# Shaping a minibinder against a Dyadobacter PIN domain protein

The target is a PIN domain-containing protein from an unclassified Dyadobacter.

Target sequence: MNQAYLWDTSIAVYYLQQHLPPYVEDVMDGIAQNSRICFSVLTEIELFSWKSATQFDFDLVTMFVGVSLLFELEKDIRDKAAELRRHHNLELPDAIIAATAMVHELTLITNNTTDFAGIEKLRLLNPFDPQ

Starting minibinder: MLTRFFEFFLIFFIFFLKELDSDDEDVLRELLRIYEEIKENDSSGDSDEEKDEELKREFVKIMSRYFRENEDELDRFRKEYRREEREERRR

Modelled complex:
Amino acid sequence: MNQAYLWDTSIAVYYLQQHLPPYVEDVMDGIAQNSRICFSVLTEIELFSWKSATQFDFDLVTMFVGVSLLFELEKDIRDKAAELRRHHNLELPDAIIAATAMVHELTLITNNTTDFAGIEKLRLLNPFDPQ
Amino acid sequence: MLTRFFEFFLIFFIFFLKELDSDDEDVLRELLRIYEEIKENDSSGDSDEEKDEELKREFVKIMSRYFRENEDELDRFRKEYRREEREERRR
């Protein structure tokens, strides 16, 4: 596969709950079936912190994260995240996710693209606004 | 989502076991059995939604348990894959 996508937490939760509009679900289904699913270890933490999750939801998360590439906070990601925070008004979780995507050349899937606007080398995909 | 992805999860699991040179053929056979039952229930004219949900829950339970019980192997698989990706990009 030539394209890989880093999923943010809200997109993953919506997808697992099947709470996406049909056109968004079709986009996400295509991505999940035809490309490498990637998560930051931060996203793994957030998914297992899901307060309203049932045990079945956590089993789904375990399976979904299990089949994914899970990116640890290695030195190059930590350095990039610090750099991003120096140059942009990013909260730490957003800086880590953006850094992960940039270091590993992944397209970040998020519905919150305004927080990442202005980061020139960061590729973004908003499945709610397919461009 | 669950309906469209059971084949994907199964294919990944086959690849995962192959890369680890694992002897867990019994787990794979059970997942295959459940997957075939899901497909058969979906293709019949009299599909049973309650049976479909139960089969999918069982698949998820088995696979999630395997990943939890084999976390070190999963971590090793991911580390090897990330290292190979870095080397490929440097070429």

All structures and binding effects here come from predicted complexes and their scores, not from measurements.

## Binder helices 3 and 4

Round 1 tries L74D, and predicted binding is far weaker than for the starting design. Leu74, in binder helix 4, rests against the target's Gly66. Aspartate hardly reaches it, and the binder shifts, with its Arg4 gaining a salt bridge to target Glu25. Glycine leaves a bare patch of helix that a nonpolar side chain probably covers better than a short, charged one.

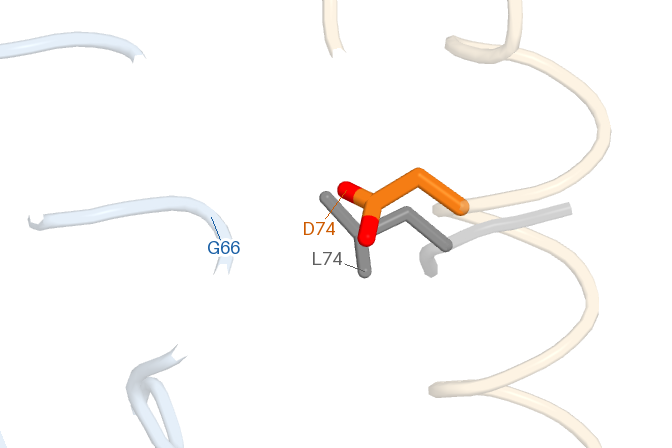
L74D beside target Gly66, with the old side chain in gray, the new one in orange and the target in blue. Only one of the repeated predictions is pictured each time, with dashes for its possible hydrogen bonds; some don't hold up in repeat predictions, and the text doesn't count them.

Round 2, S64R, is far inferior by the score. Ser64 in binder helix 3 lies against target Asp59 and Thr62. Arginine might seem a natural partner for the aspartate, but the variant yields no reliable complex. The long side chain may not fit where the helices meet, and the starting design remains the current lead.

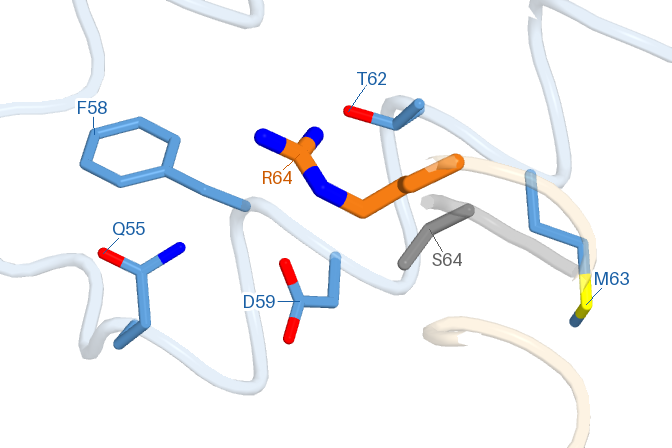
S64R laid onto the earlier pose, near target Asp59, Thr62 and Met63.

## Binder helix 1 and the surrounding contacts

With F5L in round 3, predicted binding is stronger. Phe5 in binder helix 1 touches target Tyr15, Asp29, Ala32 and Gln33. Leucine keeps all of these except Asp29, while binder Arg82 loses its contact with target Phe71. A smaller nonpolar group may sit more comfortably along this partly polar edge. This variant becomes the current lead.

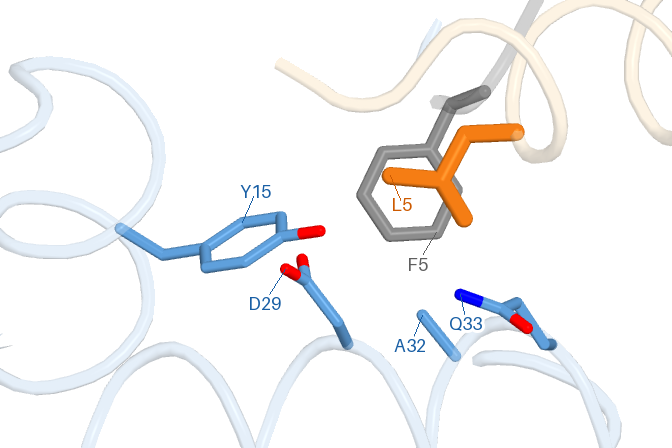
F5L among target Tyr15, Asp29, Ala32 and Gln33.

Round 4 combines R4K+R57E+S64A and gives much weaker predicted binding. Binder Arg4 hydrogen-bonds to target Gln33, which lysine only grazes, and the binder settles differently. Glu57 still meets target Phe56, and Ala64 still meets target Asp59 and Thr62. The lost hydrogen bond may matter, but the three mutations cannot be separated.

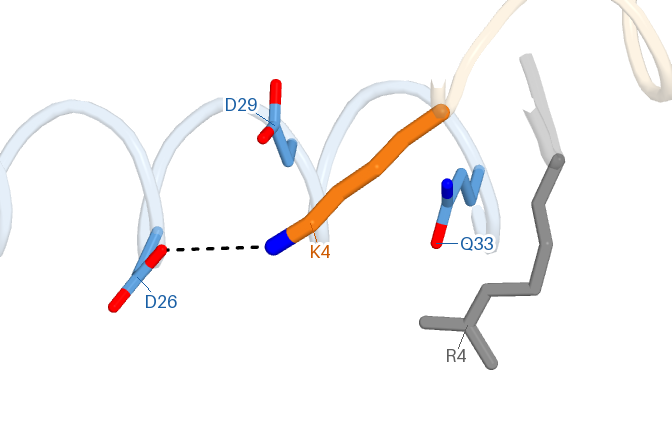
R4K near target Asp26, Asp29 and Gln33.

R78K, in round 5, scores as far inferior to the current lead. Arg78 in binder helix 4 hydrogen-bonds to the backbone of target Val65 and leans on target Leu70. Lysine preserves the charge but has a different reach and hydrogen-bonding geometry. No dependable pose emerges, so the cause is unclear.

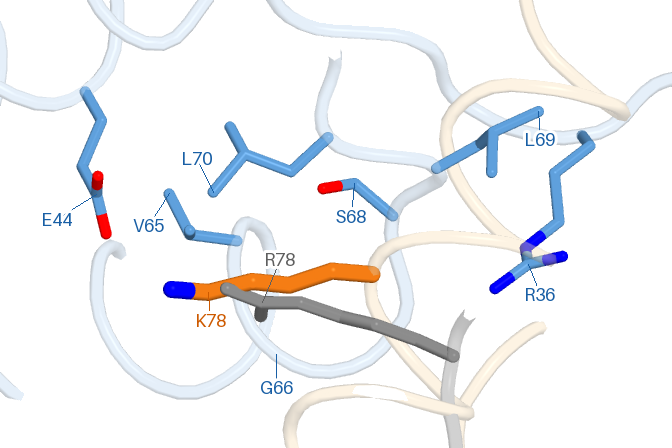
R78K laid onto the earlier pose, near target Val65, Gly66, Ser68 and Leu70.

Predicted binding is weaker with R57S in round 6. Both the old and new side chains in binder helix 3 touch target Phe56, but arginine's long stem and flat tip probably cover the ring better. Elsewhere, binder Arg68 stops packing against target Thr62, and binder Arg82 regains target Phe71.

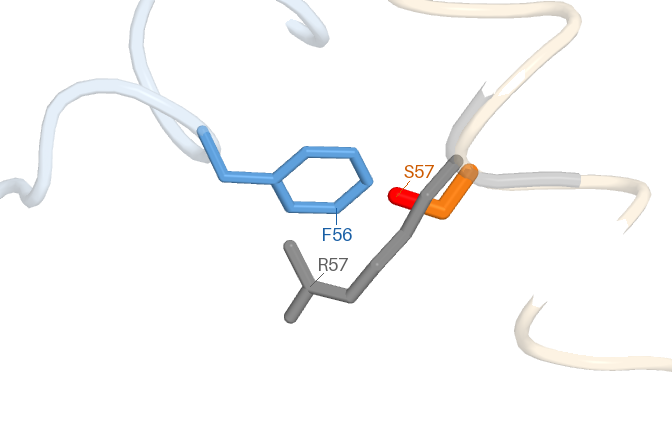
R57S next to target Phe56.

## The binder's N-terminus and helical faces

Round 7 introduces L2Y, and predicted binding becomes far weaker. Leu2, at the start of binder helix 1, lies against target Asp29. With the larger tyrosine, the binder cannot be placed with confidence, leaving no contacts to explain the result.

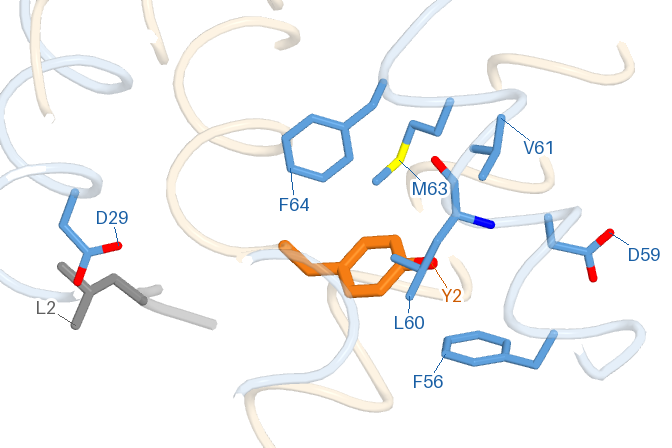
L2Y laid onto the earlier pose, near target Asp29, Leu60 and Phe64.

In round 8, M1F+R57Y+V60I is also far inferior by the score. In the current lead, binder Met1 touches target Phe64 and binder Arg57 touches target Phe56. Binder Val60 nestles among target Phe56, Asp59, Leu60 and Met63. Two rigid rings and a larger branched side chain could crowd these sites, but without a trustworthy pose no single mutation can be blamed.

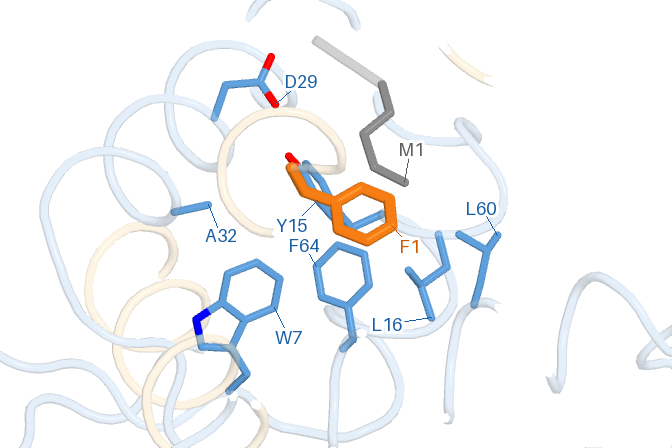
M1F laid onto the earlier pose, near target Tyr15, Leu16 and Phe64.

M63Y leaves predicted binding essentially unchanged in round 9. The binder's Met63, in helix 3, faces the target's own Met63. Tyrosine keeps that contact and also reaches target Val67. The position seems to have room for a ring, but the added contact brings no clear benefit, and the mutation is not kept.

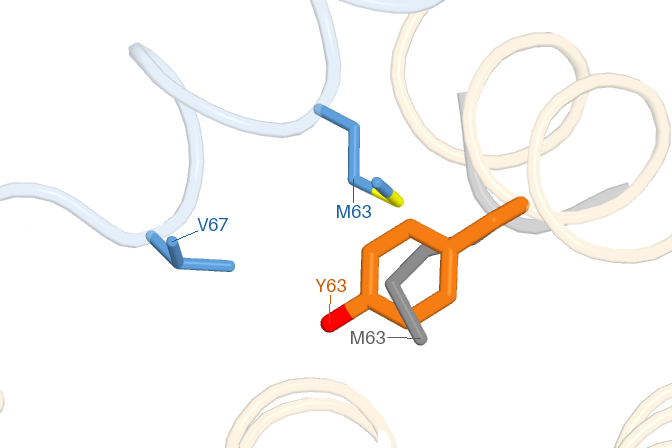
Binder M63Y against target Met63 and Val67.

Round 10 tests M1S+L2Y+E73D, for which predicted binding is much weaker. Binder Ser1 gives up methionine's contact with target Phe64 and just brushes target Asp29. Binder Tyr2 leaves Asp29 to meet target Gln18 and hydrogen-bond to the backbone of target Leu16. Binder position 73 has no lasting contact with either side chain.

Helix 4 gains backbone hydrogen bonds to the target, but binder Leu5 loses target Ala32, and binder Arg68 loses its hydrogen bond to target Thr62. Uncovering the target's Phe64 may contribute to the result, though this combination cannot show it.

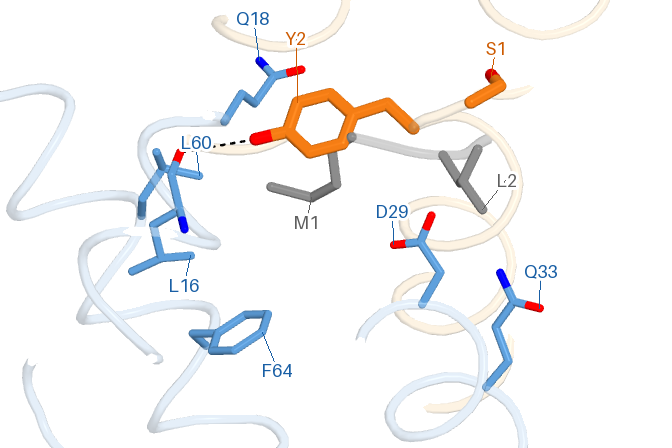
L2Y and M1S near target Leu16, Gln18, Asp29 and Phe64.

Round 11 brings together L2Y+R78K+E85F, and the result is superior by the score. Binder Tyr2 now lies against target Tyr15, Leu16, Gln18 and Phe64, with a hydrogen bond to the Leu16 backbone. Binder Lys78 hydrogen-bonds to the backbone of target Val65, Gly66 and Ser68, where its positive tip suits carbonyl oxygens at the end of a helix.

Further along binder helix 4, Glu85 scarcely touches target Arg36. Phenylalanine there settles among target Ala4, Arg36, Leu69, Phe71 and Leu106, a largely nonpolar site suited to a ring. Binder Leu5, Tyr81 and Arg82 also gain contacts.

L2Y and R78K are each far inferior alone, so their effects evidently depend on context. Phe85 may steady a pose that accommodates both, but it is never tested by itself. All three mutations pass into the current lead.

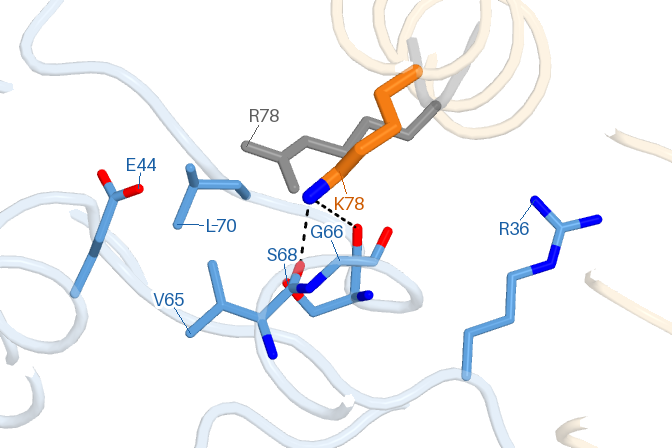
R78K beside target Val65, Gly66, Ser68 and Leu70.

## Around the target's Asp59 to Val67 helix

R68K+R86K+R89V weakens predicted binding in round 12. Arg68 in binder helix 3 forms a salt bridge with target Asp59 and a hydrogen bond with target Thr62, and lysine keeps only the first of these bonds. Binder position 86 barely reaches target His104 either way. Binder Val89 cannot make arginine's hydrogen bonds to the backbone of target Asn2 and Glu105, although it removes a positive charge near target Arg123. The missing hydrogen bonds are a plausible shared cause.

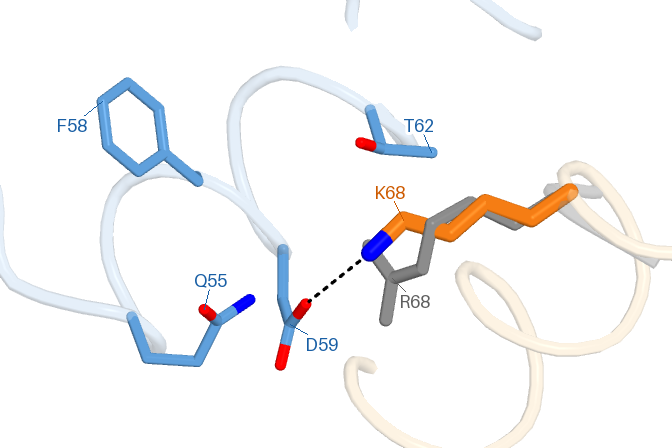
R68K near target Asp59 and Thr62.

Round 13, R68H, is about level with the current lead by the score and is not carried forward. Histidine loses the salt bridge but still hydrogen-bonds to target Thr62. Binder Ser64 picks up a hydrogen bond to target Asp59, and binder Tyr81 reaches target Ser68. The salt bridge therefore appears replaceable, at least when other polar contacts compensate.

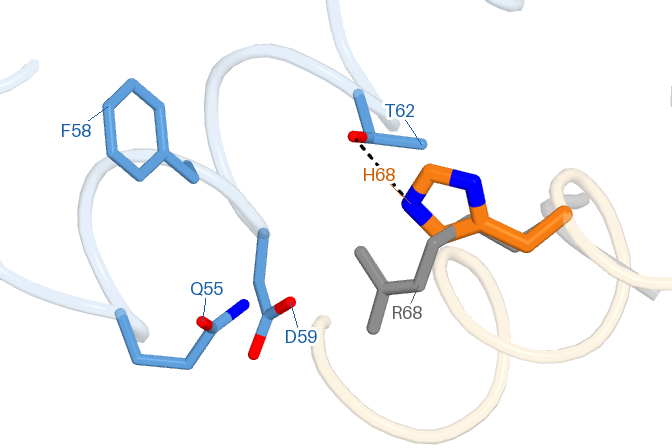
R68H near target Asp59 and Thr62.

For V60F+S64H+F67I in round 14, predicted binding is far weaker. All three binder positions line the face of helix 3 that meets the target helix, with Phe67 covering target Thr62, Met63, Gly66 and Val67. The mutations enlarge two small side chains and remove that broad ring. This may spoil the fit between the helices, but no convincing complex is available to show how.

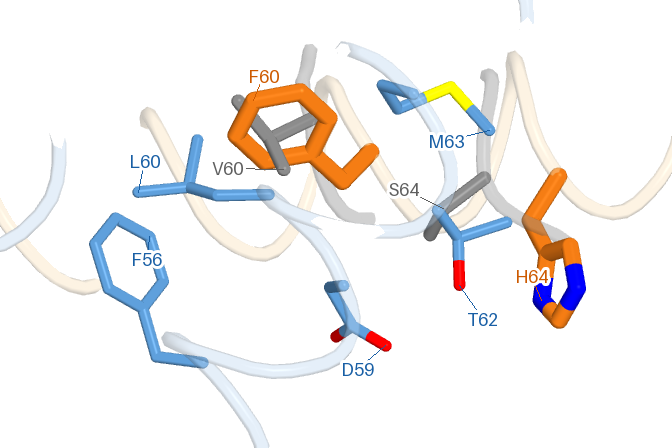
V60F and S64H near target Phe56, Asp59, Leu60, Thr62 and Met63.

F12V, in round 15, is inferior by the score. Valine in binder helix 1 still touches target Val67, as phenylalanine does. However, binder Phe8 loses that same partner, and binder Lys78 no longer packs against target Gly66. The larger ring probably fills this nonpolar junction better and supports its neighbors.

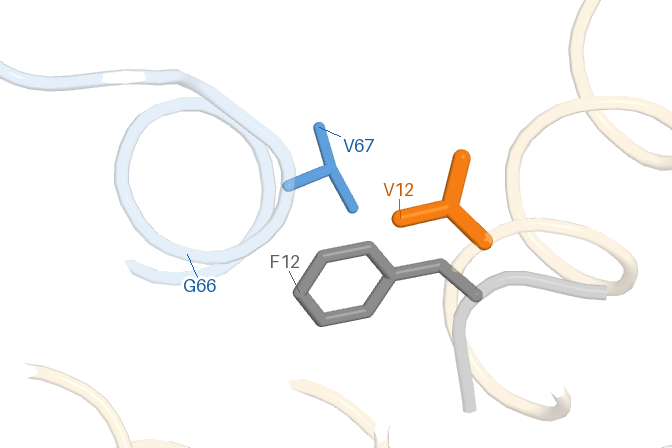
F12V beside target Gly66 and Val67.

Round 16 makes K56T, and predicted binding is stronger. Neither residue at this position in binder helix 3 keeps a contact with the target, so the effect is presumably indirect. The backbone of binder Met1 gains hydrogen bonds to target Glu25 and Asp29, and binder Arg4 trades its contact with target Gln33 for a salt bridge to Asp29. Meanwhile, binder Tyr2 loses its hydrogen bond to target Leu16, and binder Phe8 leaves target Val67. The contacts do not reveal why threonine causes this rearrangement. The mutation is kept.

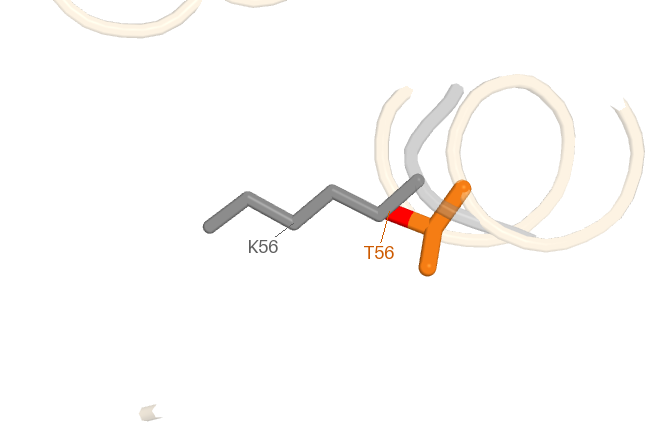
K56T, with no target residue close enough to be drawn.

## What the target asks of a binder

The best design carries L2Y+F5L+K56T+R78K+E85F. Its interface is predicted with confidence, and its predicted binding is far stronger than that of the starting design.

Final sequence: MYTRLFEFFLIFFIFFLKELDSDDEDVLRELLRIYEEIKENDSSGDSDEEKDEELTREFVKIMSRYFRENEDELDRFKKEYRREFREERRR

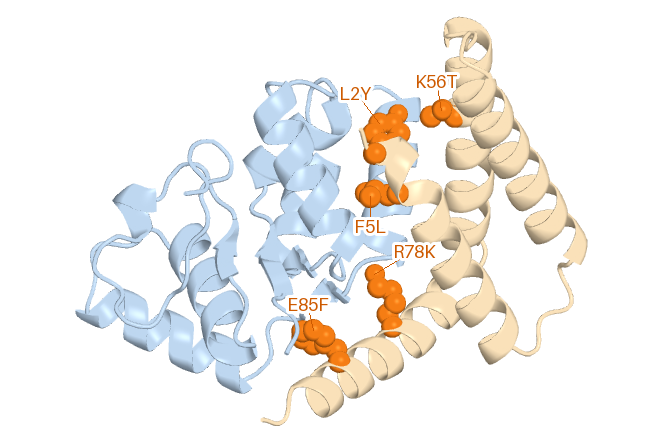
The whole final complex, with the target in pale blue, the binder in pale orange and the changed side chains as orange spheres.

The predictions favor a nonpolar center over the target's Met63, Phe64, Gly66 and Val67. Binder Phe9, Phe12, Val60, Met63, Phe67 and Leu74 supply it, although Phe9 is never varied. Position 12 prefers a large ring to valine, position 74 prefers leucine to aspartate, and position 63 accepts either methionine or tyrosine. Beside this center, the models favor keeping binder Ser64, a long Arg57 over target Phe56, and a hydrogen-bonding side chain at binder position 68 for target Thr62.

At one end, the predictions prefer leucine at binder position 5, with Arg4 and the N-terminal backbone facing the target's acidic Glu25 and Asp29. At the other, they favor binder Phe85 in the site around target Leu69, Phe71 and Leu106, with Lys78, Arg82 and Arg89 bonding to the target backbone. Binder Tyr2, Lys78 and Phe85 are supported only as a set, and Thr56 appears to help from outside the interface.

The models argue against a negative charge over target Gly66, added bulk at binder position 64, smaller side chains at binder positions 12 and 57, and introducing Tyr2 or Lys78 alone.